Interviewer: The target is a DUF1934 domain-containing protein from Streptococcus: MKLQLTNHIRFGDETEIIQEIHDCEWREKGGYQYLIYQNTDKEKVVIKYNETELTMSRFSNPQSIMKFFAGKKVLIALPTPMGVQQFLTDTSHYHLDCSCQKLDLHYHLLQAQTEMLFASYHLELSWD

The starting minibinder is: RTPLDELSPRLRRLVERALRRFKRTGDIFYLQEAIVVVYGRNFLSGGVKKNFKWMMEALERVQ

Predicted structure:
């Protein structure tokens, strides 16, 4: 099974498109679906999702977790060499199409304390 | 080859400017701005170890 991830990213007036294709496994458990792959650094990545939320976990040391909830702001904590940094994901659009095996989400990444905008993302997942 | 060389010239300048502002002011906003560019660019292709390396190298480069 192949997973394609496409992310359209805006940093102020700069725009970047990132596309990756990975071999993945698909699983279903407990009302969630899972896409499991290795990134280019050989770290396991697990995307856990349903109709309203998505969690991307990178199993490294330390572990990195990003979480998104449709129509909500969610606090995330990212490990960095300067300490753990807190952000908000603010998800404005979330659409899961199970029949087409596609997931589309649009989110902002905000400063946790002020909600000032750092970047905007359109993330598209497709697996087959 | 350094992680900053993998960014476009404009994104690299944005990271470097943000880190200089952070070192000058101590304002965490500018550190987080640099982190978002580096981590966002490597969100799909790079892992936590690569992001750590990139941030350390960027901080050392910006005097």

Designer: All structures and binding effects here are computed, not measured.

Interviewer: Is the effect of the binder substitution L14V on affinity positive, negative, or null?

Designer: Predicted to be null, so the start remains the reference, our best design so far. Leu14 in helix 1 only grazes target Phe11, and valine only grazes target Glu14, so little seems at stake.

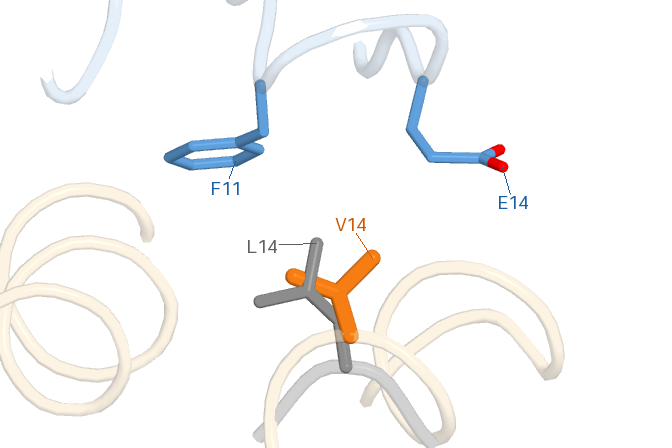
L14V beside target Phe11 and Glu14, with the old side chain gray, the new one orange and target residues blue. In every panel, a dashed line is a polar contact in that particular model; the text goes by what most predictions agree on, which may be fewer bonds.

Interviewer: Will R10E, L31N and G40K let the binder engage more strongly?

Designer: No, far less strongly in the prediction, with no reliable pose. Reversing Arg10's charge probably repels its salt-bridge partner, target Glu14, while asparagine suits target Met82 less than leucine does. No substitution can be singled out.

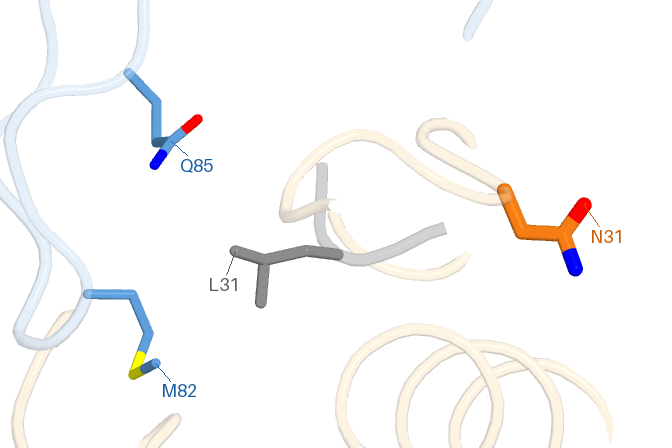
L31N laid onto the reference pose, near target Met82 and Gln85.

Interviewer: After I28T, V36L and L44M, does it bind more or less avidly?

Designer: Far less avidly, the modelling suggests. Along helix 2, position 36 loses target Phe11, and position 44 trades target Asn7 and Ile18 for Met56 and Leu123. The binder's Arg10 salt bridge also goes. Even similar hydrophobic side chains may fit quite differently.

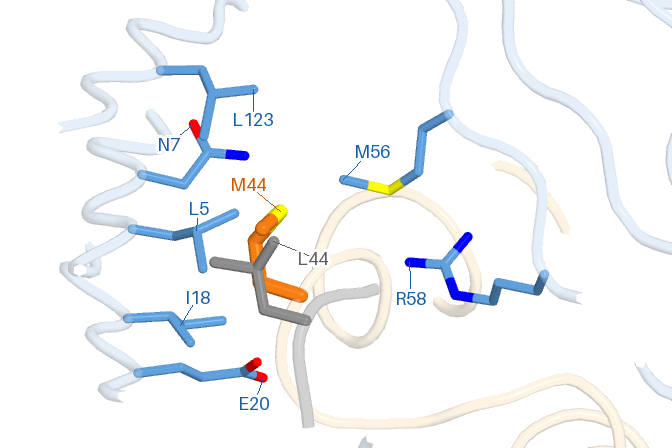
L44M among target Leu5, Asn7, Ile18, Glu20, Met56 and Leu123.

Interviewer: Would R10W, N51S and M55R disrupt binding?

Designer: Yes, predicted binding is severely disrupted, and no dependable pose emerges. Tryptophan cannot keep the salt bridge to target Glu14, and helix 3 gains a charge where Met55 rests on target Pro81. Either could contribute.

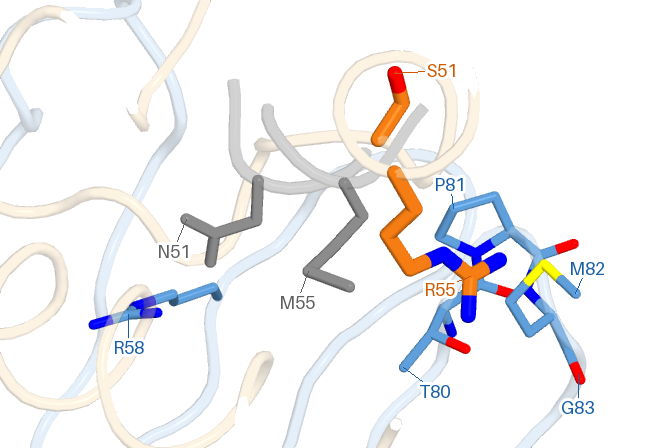
M55R and N51S laid onto the reference pose, near target Arg58, Pro81 and Met82.

Interviewer: How would E33W, L44R and G47N change engagement?

Designer: They greatly weaken predicted engagement and leave the pose uncertain. Binder Leu44 lies against target Leu5 and Ile18, probably a poor place for arginine. The binder's loop may also need Gly47's flexibility for its backbone hydrogen bond to target Asp41.

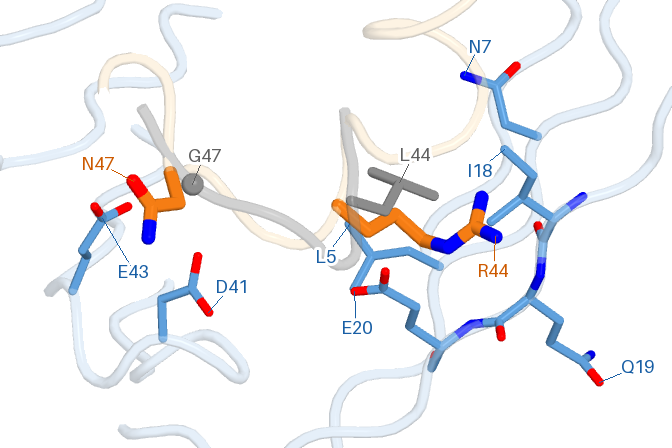
L44R and G47N laid onto the reference pose, near target Leu5, Ile18, Glu20 and Asp41.

Interviewer: Rate L11R, R41N and F52Y: helps, hurts, or neutral?

Designer: Neutral, as computed, so the reference stays. Position 41 loses its salt bridge to target Glu16, but the new Arg11 forms one from helix 1, which may compensate. The pose shifts, and binder Tyr52 retains only target Pro81.

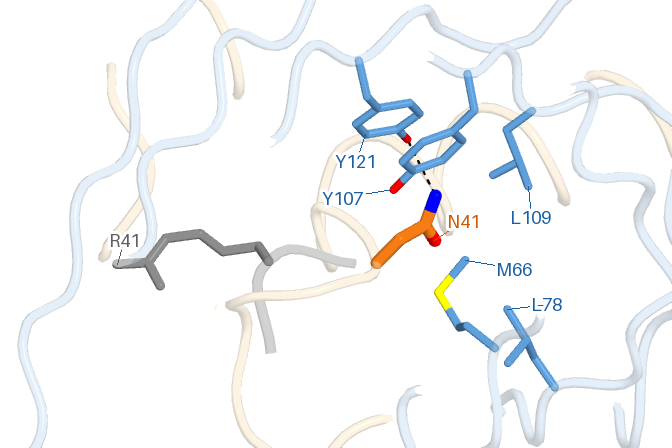
R41N, with the old binder laid onto the new pose, and target Met66, Leu78 and Tyr121.

Interviewer: Is the effect of E33D, V36A and V48A positive, negative, or null?

Designer: Strongly negative in the prediction, without a trustworthy pose. Each shortens an interface side chain. Binder Val36 sits against target Phe11, Phe87, Leu109 and Phe118, a hydrophobic patch that alanine probably underfills.

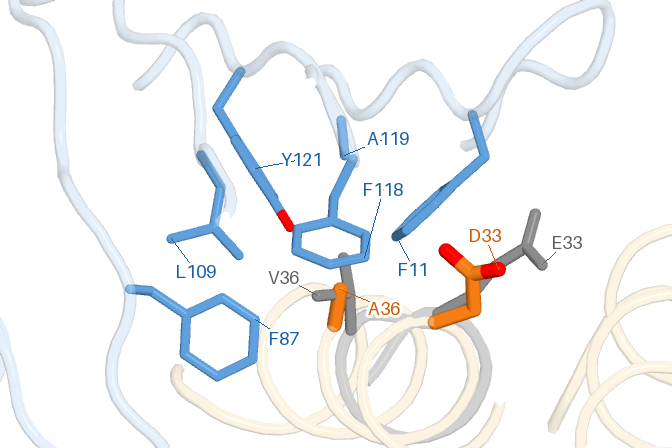
V36A and E33D near target Phe11, Phe87, Leu109 and Phe118.

Interviewer: Will L11K, Q32L and V37Y make it engage more strongly?

Designer: No, predicted binding is far weaker, and the binder cannot be placed reliably. Leucine cannot reproduce Gln32's hydrogen bonds to target Gln85 and Gln111. The other substitutions bring charge and bulk beside target Phe11, possibly spoiling the packing there.

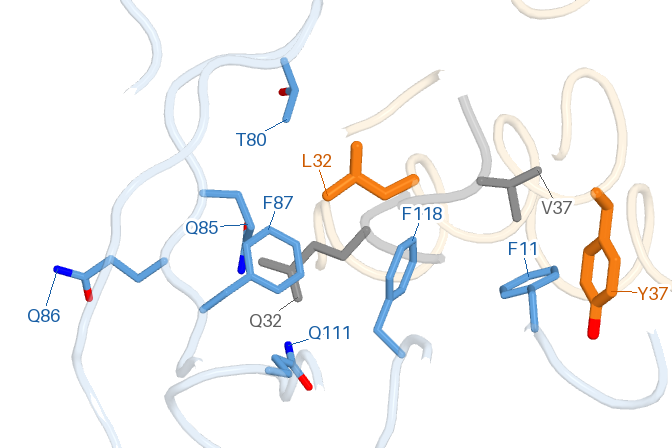
Q32L and V37Y near target Phe11, Gln85, Phe87 and Gln111.

Interviewer: After Y39I, F43Y and V48I, does it bind more or less avidly?

Designer: Far more avidly, by prediction, and this mutant becomes the reference. In helix 2, position 39 gives up a hydrogen bond to target Pro79's backbone for hydrophobic contact with target Leu78. Binder Tyr43 hydrogen-bonds to the backbone of target Ser64 and Ile65, and Ile48 in helix 3 leans on target Arg58. This mutant alone cannot apportion the credit.

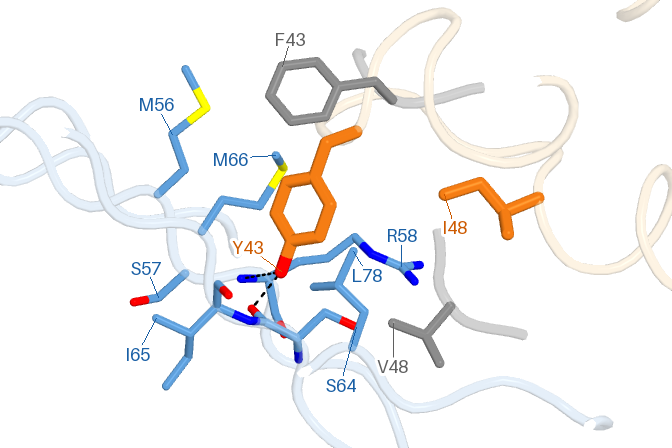
F43Y and V48I among target Met56, Arg58, Ser64, Ile65 and Met66.

Interviewer: Would V37I, Y43W and L44F disrupt binding?

Designer: No, modelled binding looks undisturbed, and the reference stays. Binder Ile37 keeps target Phe11, Trp43 reaches target Leu78 and Tyr121, and Phe44 extends to target Phe68 and Leu123. The region apparently accepts larger rings without a net benefit.

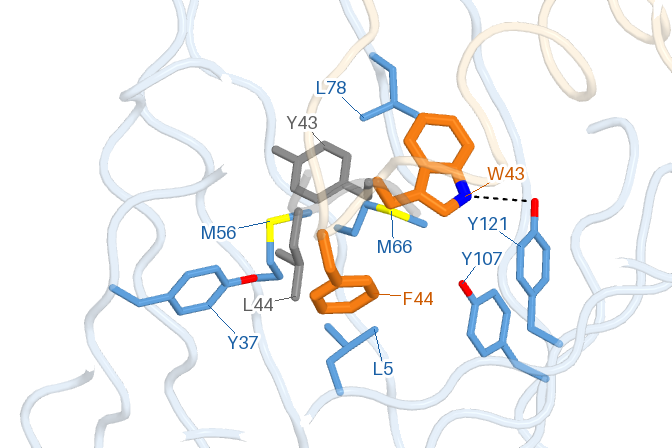
Y43W and L44F among target Leu5, Tyr37, Met56, Met66, Leu78 and Tyr121.

Interviewer: How would Y43F alone change engagement?

Designer: It strengthens predicted engagement, giving a new reference. Phenylalanine nestles against target Met56, Arg58, Ser64, Ile65 and Met66 without tyrosine's hydrogen bonds, which perhaps never repay the cost of stripping water from the hydroxyl. Since this restores the starting residue, the earlier gain traces to Y39I, V48I or both.

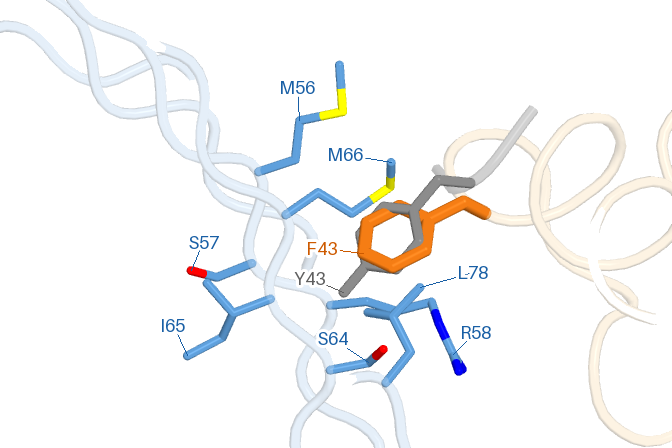
Y43F among target Met56, Arg58, Ser64, Ile65 and Met66.

Interviewer: Rate S8K, R10L and L44I: helps, hurts, or neutral?

Designer: Hurts, in the prediction. Binder Leu10 still touches target Glu14 but cannot form a salt bridge, and Ile44 exchanges target Leu123 for Leu5. Binder Leu14 and Val36 also lose target Phe11, so the cost may be shared.

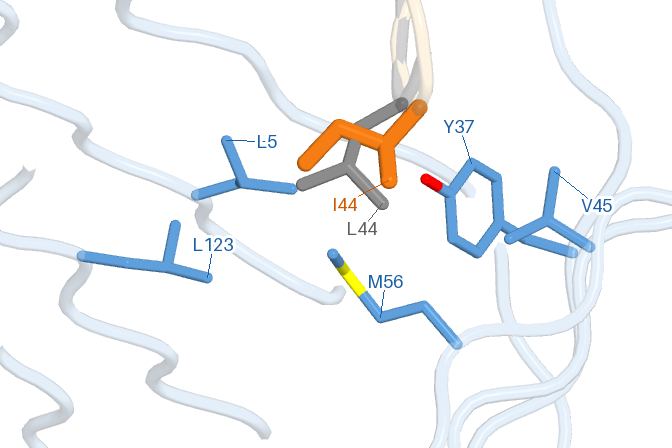
L44I near target Leu5, Tyr37, Met56 and Leu123.

Interviewer: Is the effect of L4I, G46R and M56I positive, negative, or null?

Designer: Negative, as modelled. In the binder's loops, Arg46 meets target Thr40, but position 4 leaves target Glu20. Binder Ile39 also loses target Leu78, and Leu44 its backbone hydrogen bond to target Tyr37, perhaps because replacing glycine strains the nearby backbone.

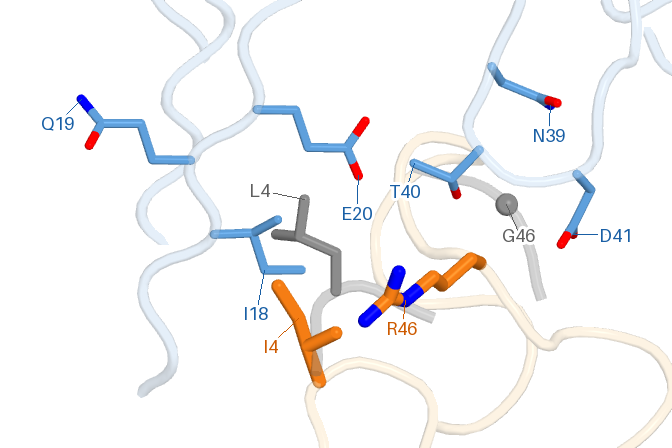
L4I and G46R near target Glu20, Asn39, Thr40 and Asp41.

Interviewer: Will L4K, I48V and M56L let it engage more strongly?

Designer: No, about as strongly by prediction, so the reference holds. Binder Lys4 loses target Glu20, but Val48 keeps target Arg58 and Leu56 adds target Pro81. Binder Asp5 gains a hydrogen bond to target Thr40, and these shifts may balance.

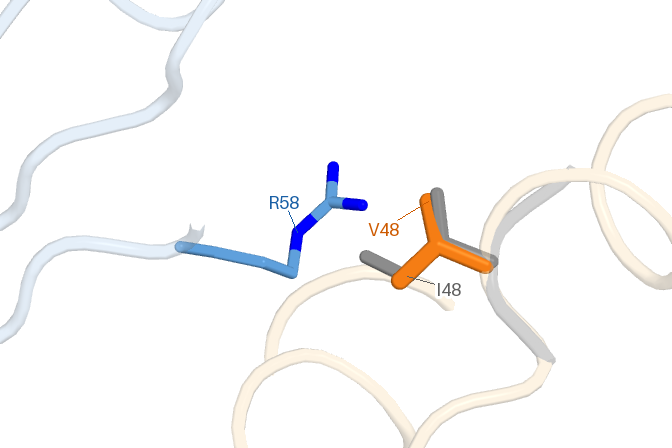
I48V beside target Arg58.

Interviewer: After F29L, V37Q and L44G, does it bind more or less avidly?

Designer: Far less avidly, the prediction suggests, with no credible pose. Lost hydrophobic packing is the likely cause. In the reference, Phe29 covers target Met116 and Phe118, Val37 meets target Phe11, and Leu44 contacts target Met56 and Leu123.

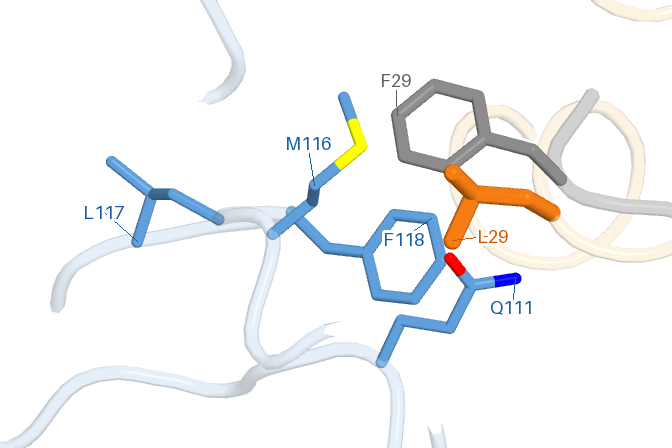
F29L laid onto the reference pose, near target Gln111, Met116 and Phe118.

Interviewer: Would F29W, I35S and F43M disrupt binding?

Designer: Yes, severely, as computed. Binder Trp29 retains phenylalanine's partners, but Ser35 loses target Met82 and Gln85, and Met43 no longer reaches target Ser64 and Ile65. Thinner packing at those positions is a plausible cause.

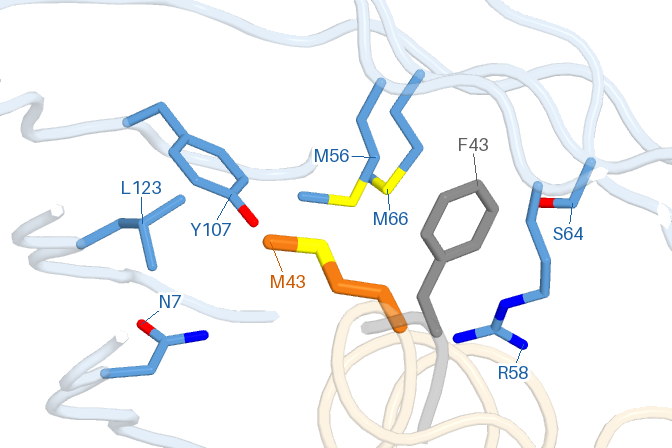
F43M among target Met56, Arg58, Ser64 and Met66.

Interviewer: How would R10K, N42L and I48V change engagement?

Designer: They strengthen predicted engagement, and this mutant becomes the reference. Binder Lys10 stays against target Glu14, trading the salt bridge for a hydrogen bond to target Thr15's backbone. Binder Val48 keeps target Arg58, and position 42 has no stable target contact before or after. The contacts do not clearly explain the gain.

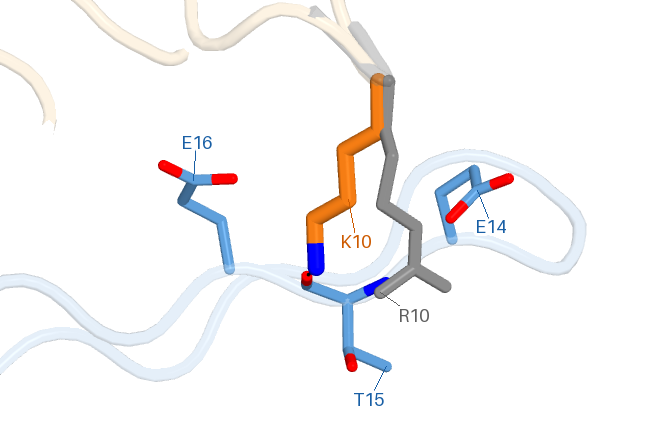
R10K beside target Glu14, Thr15 and Glu16.

Interviewer: Which design comes out best overall?

Designer: That one, predicted to bind far better than the start. Its net substitutions are R10K, Y39I and N42L: RTPLDELSPKLRRLVERALRRFKRTGDIFYLQEAIVVVIGRLFLSGGVKKNFKWMMEALERVQ

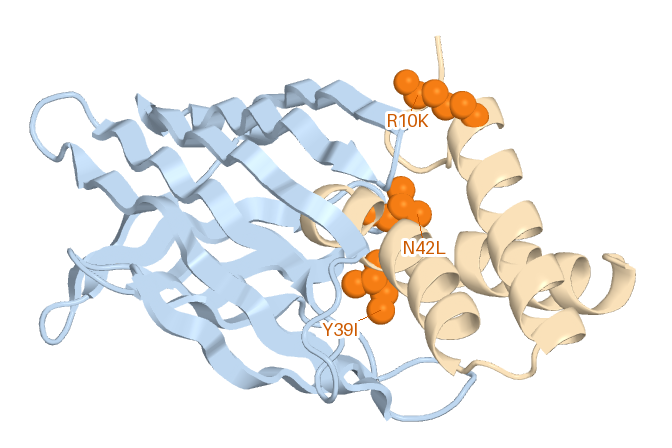
The final complex, with the target pale blue, the binder pale orange and side chains that differ from the start as orange spheres.

Interviewer: What does this target want from a binder?

Designer: The predictions favor a largely hydrophobic helix 2. Binder Phe29, Val36 and Val37 cover the patch of target Phe11, Phe87 and Phe118, while Leu31 and Ile35 meet target Met82. Ile39 against target Leu78 is the likeliest source of the large gain, though never tested alone. Near target Met56, binder position 43 favors phenylalanine over tyrosine, and position 44 suits leucine.

The favored polar contacts are binder Gln32 with target Gln85 and Gln111, a positive side chain at position 10 beside target Glu14, and Arg41 with target Glu16. The predictions argue against shrinking the hydrophobic residues of helix 2, making them polar or charged, or replacing binder Gly46 and Gly47, though these warnings all come from mutants with several substitutions.